User: How does this starting minibinder sit on its target, a bacteriocin immunity protein from Bacillota?

Target: MKINDSSLKEILIKAKNQSDVVTDLKAQELIEGALEKLDKKTNVKRVIFNLKQDINMYSVAHGFKLPETLTKLQLLLDKDPDKWAGAGETLSLTNF

Starting design: SREFYLQILFFLANMPIFMSRKALISIVKKNVKSDRVYELMVRFVLEDSEDEKGRLLDEVLNN

A model of the two together, with the target as the first chain:
Amino acid sequence: MKINDSSLKEILIKAKNQSDVVTDLKAQELIEGALEKLDKKTNVKRVIFNLKQDINMYSVAHGFKLPETLTKLQLLLDKDPDKWAGAGETLSLTNF
Amino acid sequence: SREFYLQILFFLANMPIFMSRKALISIVKKNVKSDRVYELMVRFVLEDSEDEKGRLLDEVLNN
């Protein structure tokens, strides 16, 4: 899936409003940081790259436990969906 | 759990530009107790083929 800045912004706003993010300050900071970069017109590919790395760093810092919403974001942001097809079935990925 | 393994696999897939294979394998050893899953994840780290990485990922998630 190809993501432009307006569709990425919509995805991040929806993710920020999920209950498992609303209760997690660090997850909020990661998403709000990405939204701020989009408002400043940072290149979308760079925003996606940095957000993916921020989520991975959060993951290892928390013993590989994430709000489900951040895991769904990782899958949505991945450019090679065939590699993660089994993961989609595991998470029952529908919309937020 | 499957979600736990999935998060380790995301880390292993996205961090090689920052970390050596030895360092990635050390993280797997510290976090994975199942000998079978450990071996699958080590193979995932060492594998260069994206198709085979996908197969290994599926195999991890089905254990």

Expert: The structures are models and the binding effects are predicted from them, so neither is measured. The binder's first helix supplies most contacts. Its Phe4, Ile8 and Phe11 gather around target Phe64, helped by Ile27 and Asn31 from helix 2. Its Leu6, Leu9, Phe10 and Ala13 meet target Trp84, as does Leu57 from helix 4. Swaps are always in the binder, and the partners they touch belong to the target.

User: What does Ala13Asp do?

Expert: Ala13 rests against target Trp84. The swap is predicted to improve binding, giving the working design, the best so far and the basis for comparison. Asp13 keeps that contact and forms a salt bridge with Lys83, which probably outweighs repulsion from nearby Asp78.

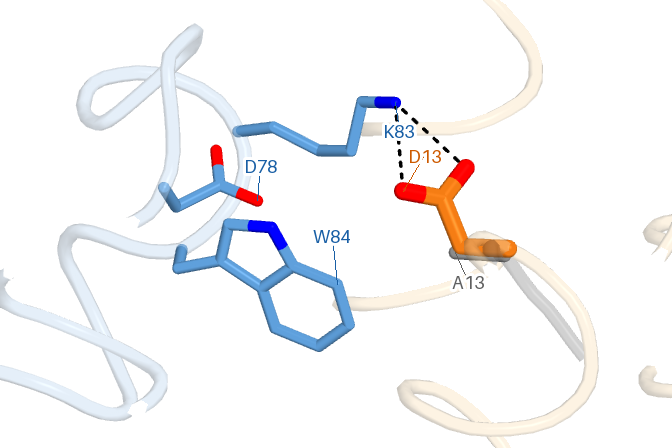
Ala13Asp, with the old side chain gray, the new one orange, and target Asp78, Lys83 and Trp84 blue. Throughout, dashed lines are the polar contacts of just the one model drawn; the description keeps to bonds found in a majority of the models.

User: What about Gln7Ile/Phe18Gln?

Expert: Gln7, in helix 1, hydrogen-bonds to target Ser59, Thr71 and Gln74 and touches Phe64 and Leu66. Phe18, in a loop, meets Phe49 and Gln53. Computed binding goes down sharply. The model cannot place this binder reliably, so lost hydrogen bonds and aromatic packing are only possible explanations.

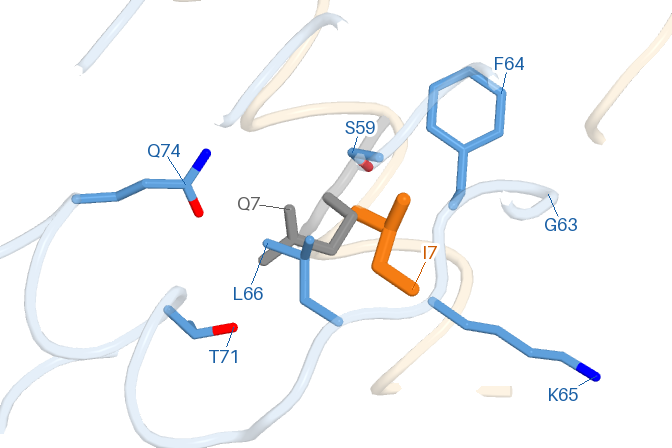
Gln7Ile laid onto the earlier pose, near target Ser59, Thr71 and Gln74.

User: And Leu57Ala?

Expert: Leu57 leans on target Trp84. This swap is predicted to be beneficial and is kept. Alanine still reaches the ring and favors helices, so a small residue may fit more comfortably, though the contacts show no clear cause.

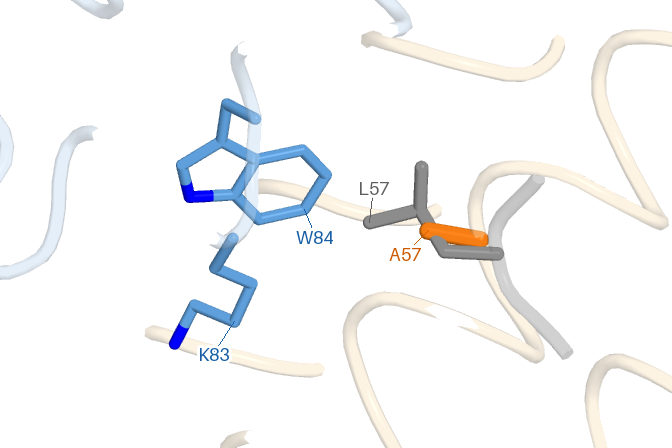
Leu57Ala beside target Lys83 and Trp84.

User: How does Phe4Tyr fare?

Expert: Phe4 lies against target Phe64. The design is less likely to bind, by the model, and is set aside. Tyrosine has the same partner; perhaps its hydroxyl is poorly accommodated.

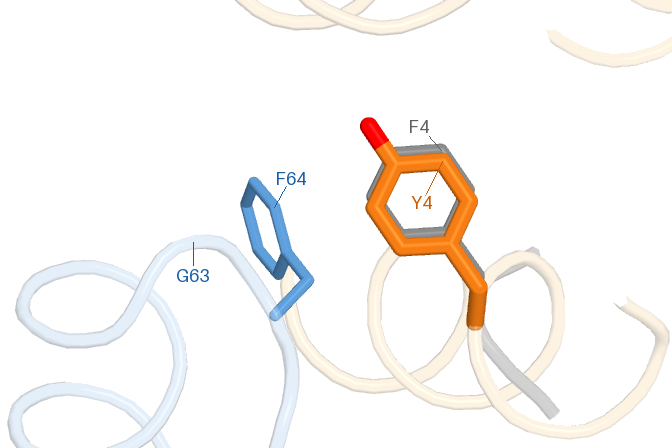
Phe4Tyr beside target Gly63 and Phe64.

User: What happens with Asp13Val?

Expert: Asp13 pairs with target Lys83 and touches Trp84. Valine is predicted to impair binding severely, so aspartate stays. The Trp84 contact survives but the salt bridge disappears, suggesting that charge matters more here than nonpolar bulk.

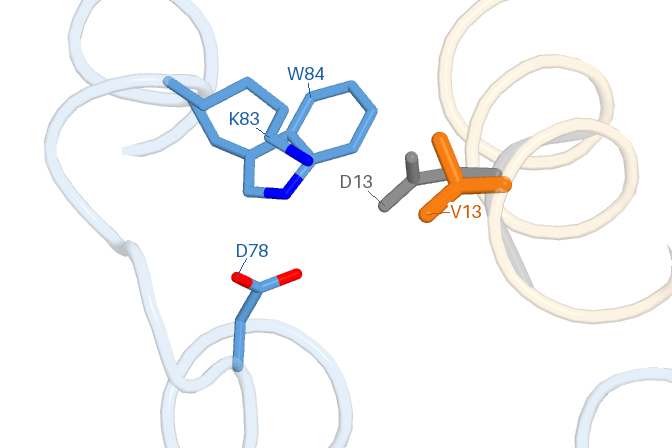
Asp13Val among target Asp78, Lys83 and Trp84.

User: And Glu3Trp/Phe10Lys/Phe11Ile?

Expert: In helix 1, Glu3 hydrogen-bonds to target Thr71, Phe10 touches Gln74, Leu75 and Trp84, and Phe11 meets Asn56, Val60 and Phe64. The combination is predicted to be strongly deleterious and is dropped. Trp3 reaches Leu75 and Leu93, and Lys10 pairs with Asp78, but Ile11 retains only Phe64. The binder shifts, and its Gln7 loses several partners. Disrupted central packing may outweigh the gains, although no single swap can be blamed.

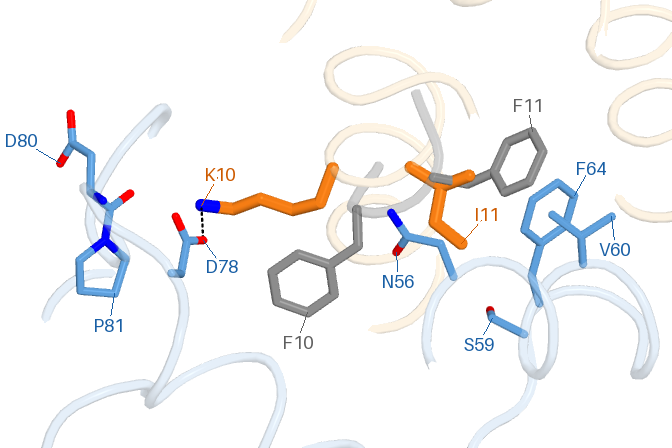
Phe10Lys and Phe11Ile near target Asn56, Val60, Phe64 and Asp78.

User: What does Phe4Trp do?

Expert: Phe4's partner is target Phe64. Computed binding goes down, so phenylalanine stays. Tryptophan adds contact with Lys65 and a hydrogen bond to the Gly63 backbone, while binder Phe18 loses target Phe49. Taken with tyrosine, this suggests the site prefers a ring without added bulk or polarity.

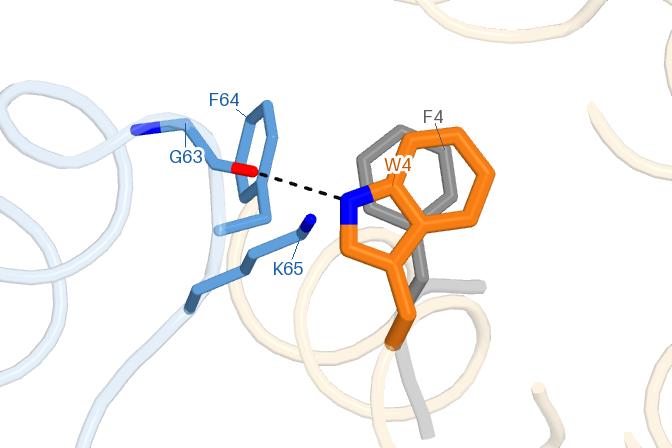
Phe4Trp beside target Gly63, Phe64 and Lys65.

User: How about Arg2Val/Leu9Ile/Phe18Tyr?

Expert: Arg2, in helix 1, touches target Thr90 and Leu91; Leu9 meets Trp84; Phe18 meets Phe49 and Gln53. These swaps are predicted to impair binding and are not kept. Ile9 still reaches Trp84, but Val2 loses Leu91, Tyr18 loses Phe49, and binder Leu6 leaves Trp84. Thinner hydrophobic packing is a plausible cause.

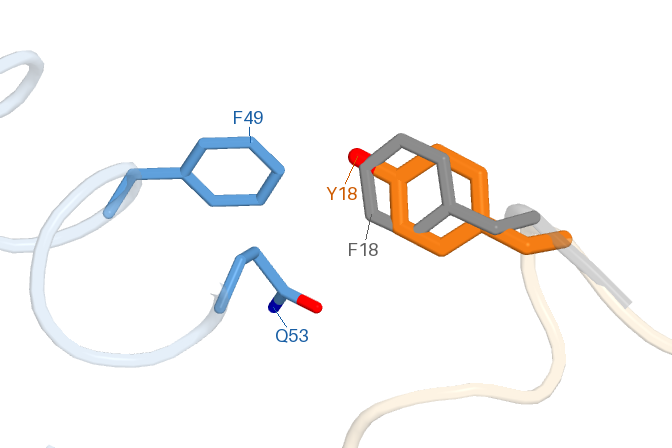
Phe18Tyr beside target Phe49 and Gln53.

User: And Leu6Phe?

Expert: Leu6 sits among target Trp84, Ala87 and Leu91. The swap is predicted to be neutral, and leucine stays. The ring additionally reaches Thr71 and Leu75, but binder Glu3 and Phe11 lose hydrogen bonds, so gains and losses may cancel.

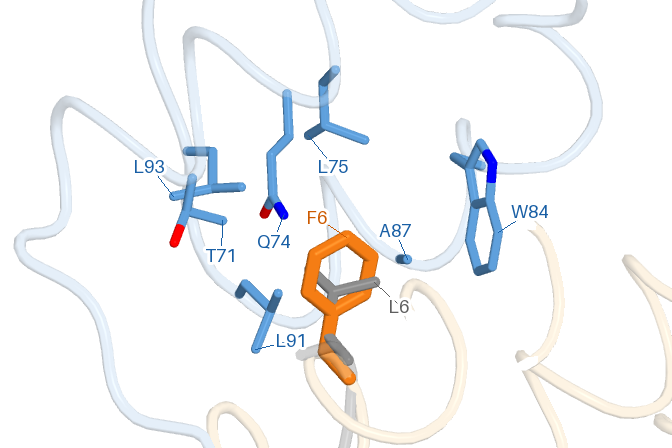
Leu6Phe among target Thr71, Leu75, Trp84, Ala87 and Leu91.

User: What about Leu6Phe/Asp13Thr/Asn62His?

Expert: Leu6 has those same partners, Asp13 pairs with target Lys83, and Asn62 in helix 4 has no stable partner. By the model, this design is far less likely to bind, and it is discarded. Phe6 adds Thr71 and His62 grazes Thr90, but the position 13 salt bridge goes, as do hydrogen bonds from binder Glu3 and Gln7. Since Leu6Phe alone changes little and Asp13Val is costly, Thr13 is the main suspect.

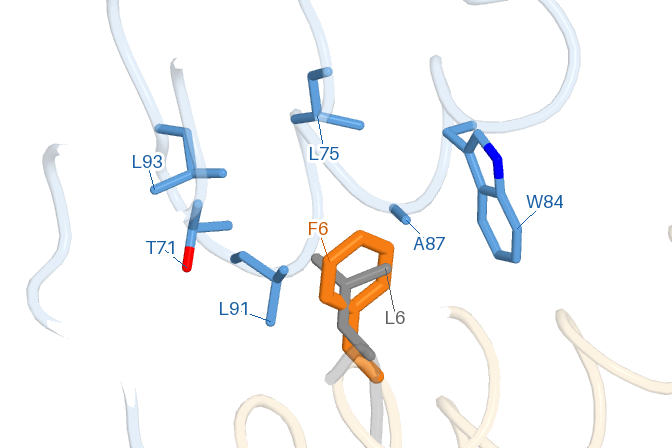
Leu6Phe near target Thr71, Trp84, Ala87 and Leu91.

User: How does Phe10Leu/Gly54Glu fare?

Expert: Phe10 contacts target Gln74, Leu75 and Trp84, while Gly54 in helix 4 just brushes Lys83. Computed binding goes down, leaving the working design unchanged. Leu10 keeps its partners and Glu54 lies against Lys83, but binder Glu3 and Phe11 lose hydrogen bonds and binder Leu61 leaves target Ala87. Either swap could be responsible.

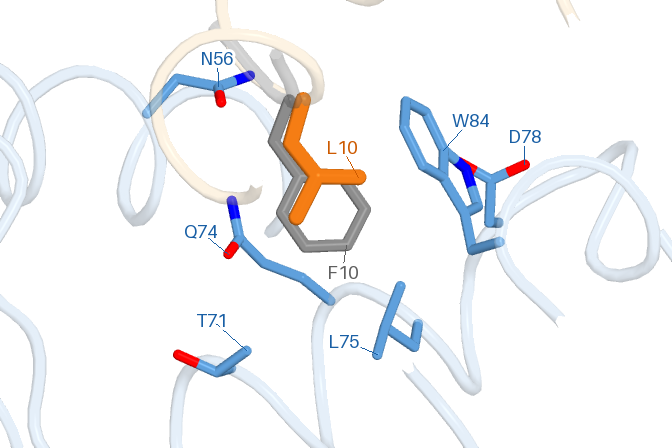
Phe10Leu near target Gln74, Leu75 and Trp84.

User: And Glu3Leu/Gln7Glu?

Expert: Both old residues hydrogen-bond to target Thr71, and Gln7 also to Ser59 and Gln74. The pair is predicted to improve binding and joins the working design. Leu3 meets Leu91 and Leu93, while Glu7 keeps the Thr71 bond and its contacts with Phe64 and Leu66. New hydrophobic packing may repay the lost hydrogen bonds, but the swaps' contributions cannot be separated.

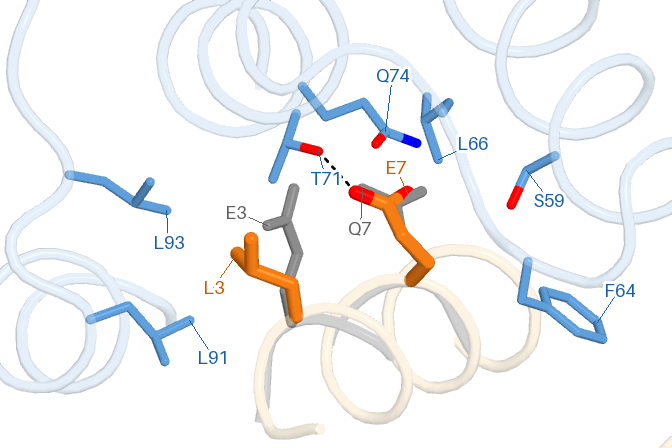
Gln7Glu and Glu3Leu with target Phe64, Thr71, Leu91 and Leu93.

User: What happens with Phe10Asn/Glu50Lys?

Expert: Phe10 lies against target Gln74, Leu75 and Trp84. Glu50, in helix 4, forms a salt bridge with Lys83 near Asp80. Computed binding goes down steeply, and neither swap is kept. Asn10 hydrogen-bonds to Gln74 but loses Leu75, and Lys50 pairs with Asp80 instead. These polar links apparently cannot replace the ring and the original charge pair.

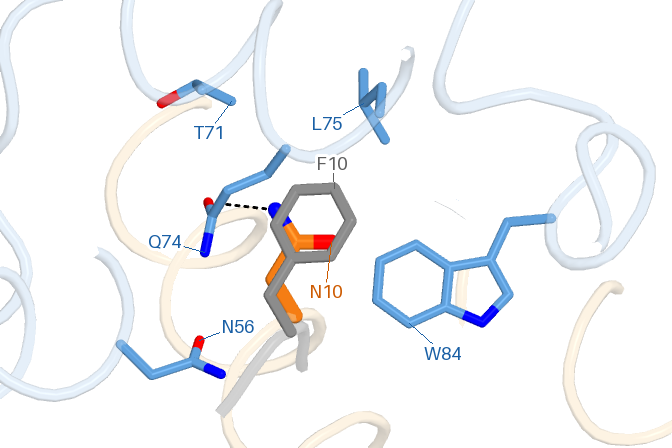
Phe10Asn near target Gln74, Leu75 and Trp84.

User: What about Leu6Ile/Ile8Val/Leu9Trp?

Expert: Leu6 and Leu9 both touch target Trp84, and Ile8 touches Phe64. This set is predicted to be highly deleterious and is dropped. The binder adopts another pose, where none of the new residues holds a lasting contact. Reshaping both packing patches together probably spoils the helix's fit.

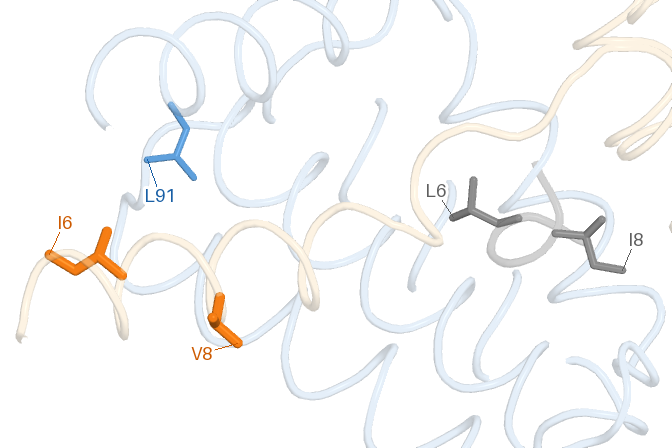
Leu6Ile and Ile8Val near target Leu91, with the old binder laid onto the new pose.

User: And Leu61Tyr?

Expert: Leu61, in helix 4, rests on target Ala87. Tyrosine is predicted to impair binding, so leucine stays. It adds contact with Gly86 and hydrogen-bonds to Thr90, while binder Leu6 loses target Leu91. The larger ring may disturb neighboring packing.

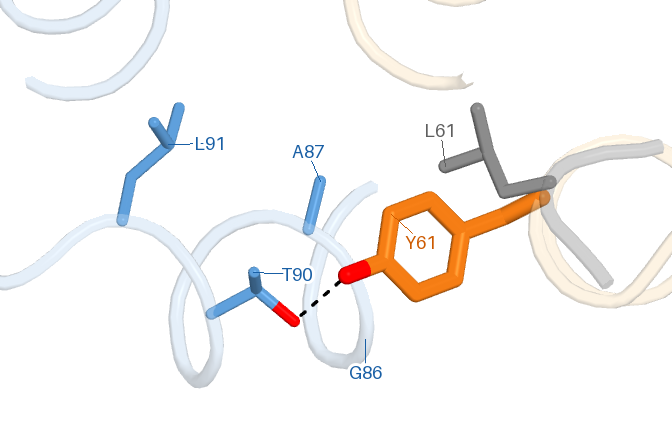
Leu61Tyr beside target Gly86, Ala87, Thr90 and Leu91.

User: How about Phe10Gln/Ala57Ile?

Expert: Both old residues touch target Trp84, and Phe10 also meets Gln74 and Leu75. The model makes this design less likely to bind, and it is set aside. Gln10 loses Leu75, while Ile57 adds Lys83. Polarity at 10 or renewed bulk at 57 could explain it.

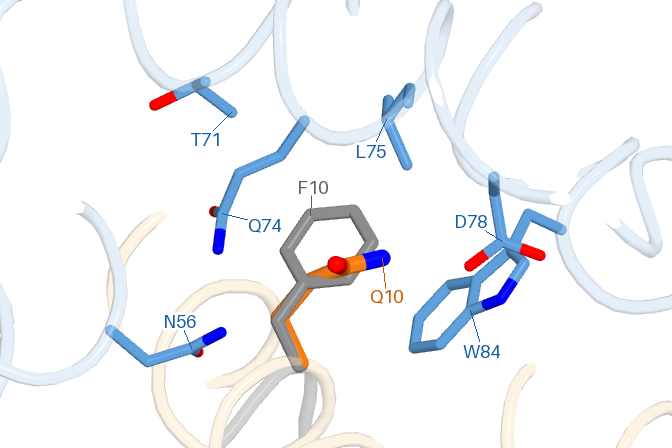
Phe10Gln near target Gln74, Leu75 and Trp84.

User: What does Phe10Leu do alone?

Expert: Phe10 again starts against target Gln74, Leu75 and Trp84. Computed binding is about unchanged, and the swap is not adopted. Leucine keeps those partners, so an aromatic ring seems dispensable. This points toward Glu54 as the liability in Phe10Leu/Gly54Glu, although the working design has since changed.

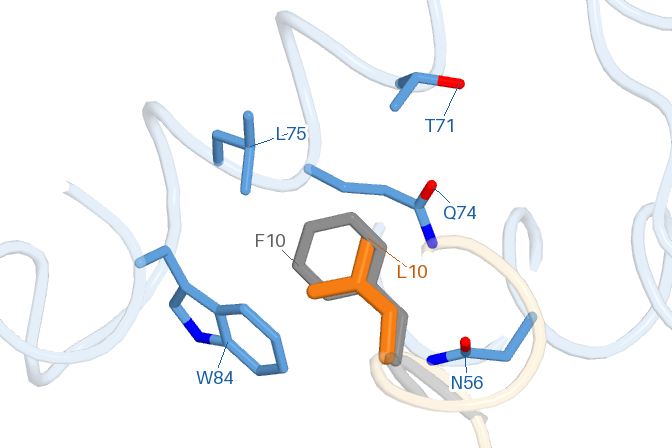
Phe10Leu among target Gln74, Leu75 and Trp84.

User: And Ile8Val?

Expert: Ile8 sits against target Phe64. The swap is predicted to be deleterious, so isoleucine remains. Valine still touches the ring but, being a carbon smaller, probably covers it less well.

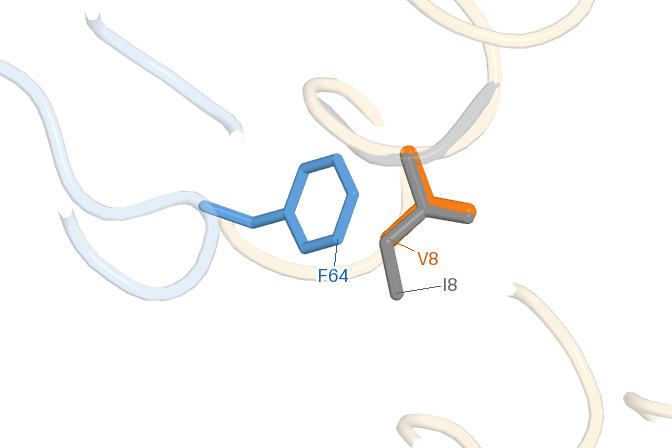
Ile8Val beside target Phe64.

User: What about Leu3Phe/Phe10Ile/Gly54Lys?

Expert: Leu3 meets target Leu91 and Leu93; Phe10 meets Gln74, Leu75 and Trp84; Gly54 grazes Lys83. Computed binding goes up, and all three swaps are kept. Phe3 only brushes Glu68, Ile10 retains Gln74 and Trp84, and Lys54 lies along Asp82 and Lys83. Binder Asp13 also gains packing against Lys83. A closer fit there may offset the lost hydrophobic contacts, but no swap can be credited alone.

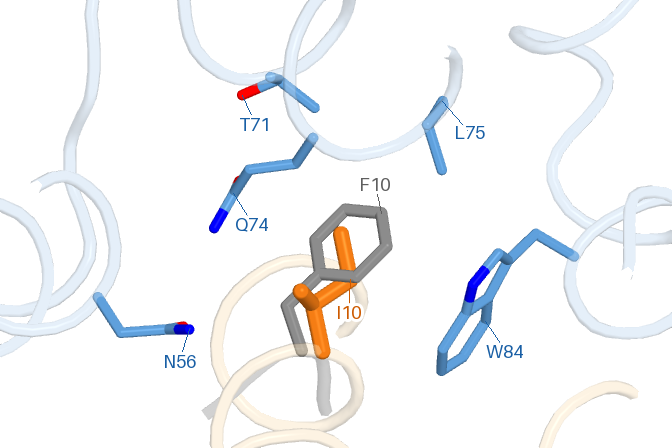
Phe10Ile near target Gln74, Leu75 and Trp84.

User: Which design comes out best overall?

Expert: It carries Glu3Phe/Gln7Glu/Phe10Ile/Ala13Asp/Gly54Lys/Leu57Ala and is, by the model, far more likely to bind than the start.

Final design: SRFFYLEILIFLDNMPIFMSRKALISIVKKNVKSDRVYELMVRFVLEDSEDEKKRLADEVLNN

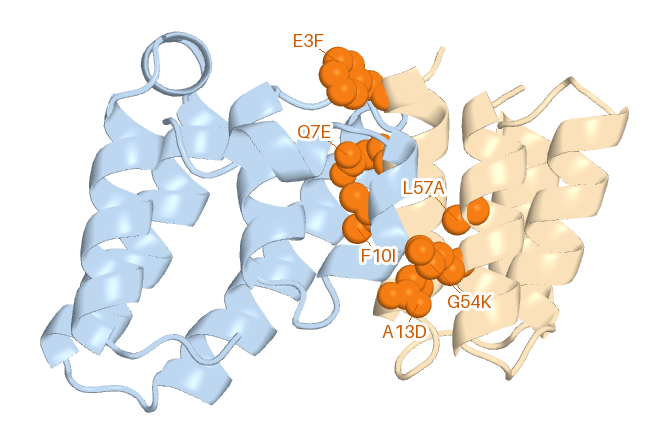
The final complex, with the target pale blue, the binder pale orange, and side chains differing from the start as orange spheres.

User: What does this target want from a binder?

Expert: The predictions favor a helix with well-fitted hydrophobic side chains against target Phe64 and Trp84. Binder Phe4, Ile8 and Phe11 serve the first, and Leu6, Leu9 and a nonpolar residue at 10 serve the second, with alanine preferred to leucine at 57. They also favor binder Asp13 paired with target Lys83. The best design retains binder Glu50 beside that lysine, a hydrogen bond from position 7 to target Thr71, and binder Phe18 against target Phe49, though these are never varied alone.

The predictions disfavor removing the charge at 13, enlarging 4 or 61, and shortening 8. Designs with a polar residue at 10 also fare worse, always alongside other swaps. In these models, an added hydrogen bond or salt bridge is a poor trade when it disturbs the hydrophobic fit.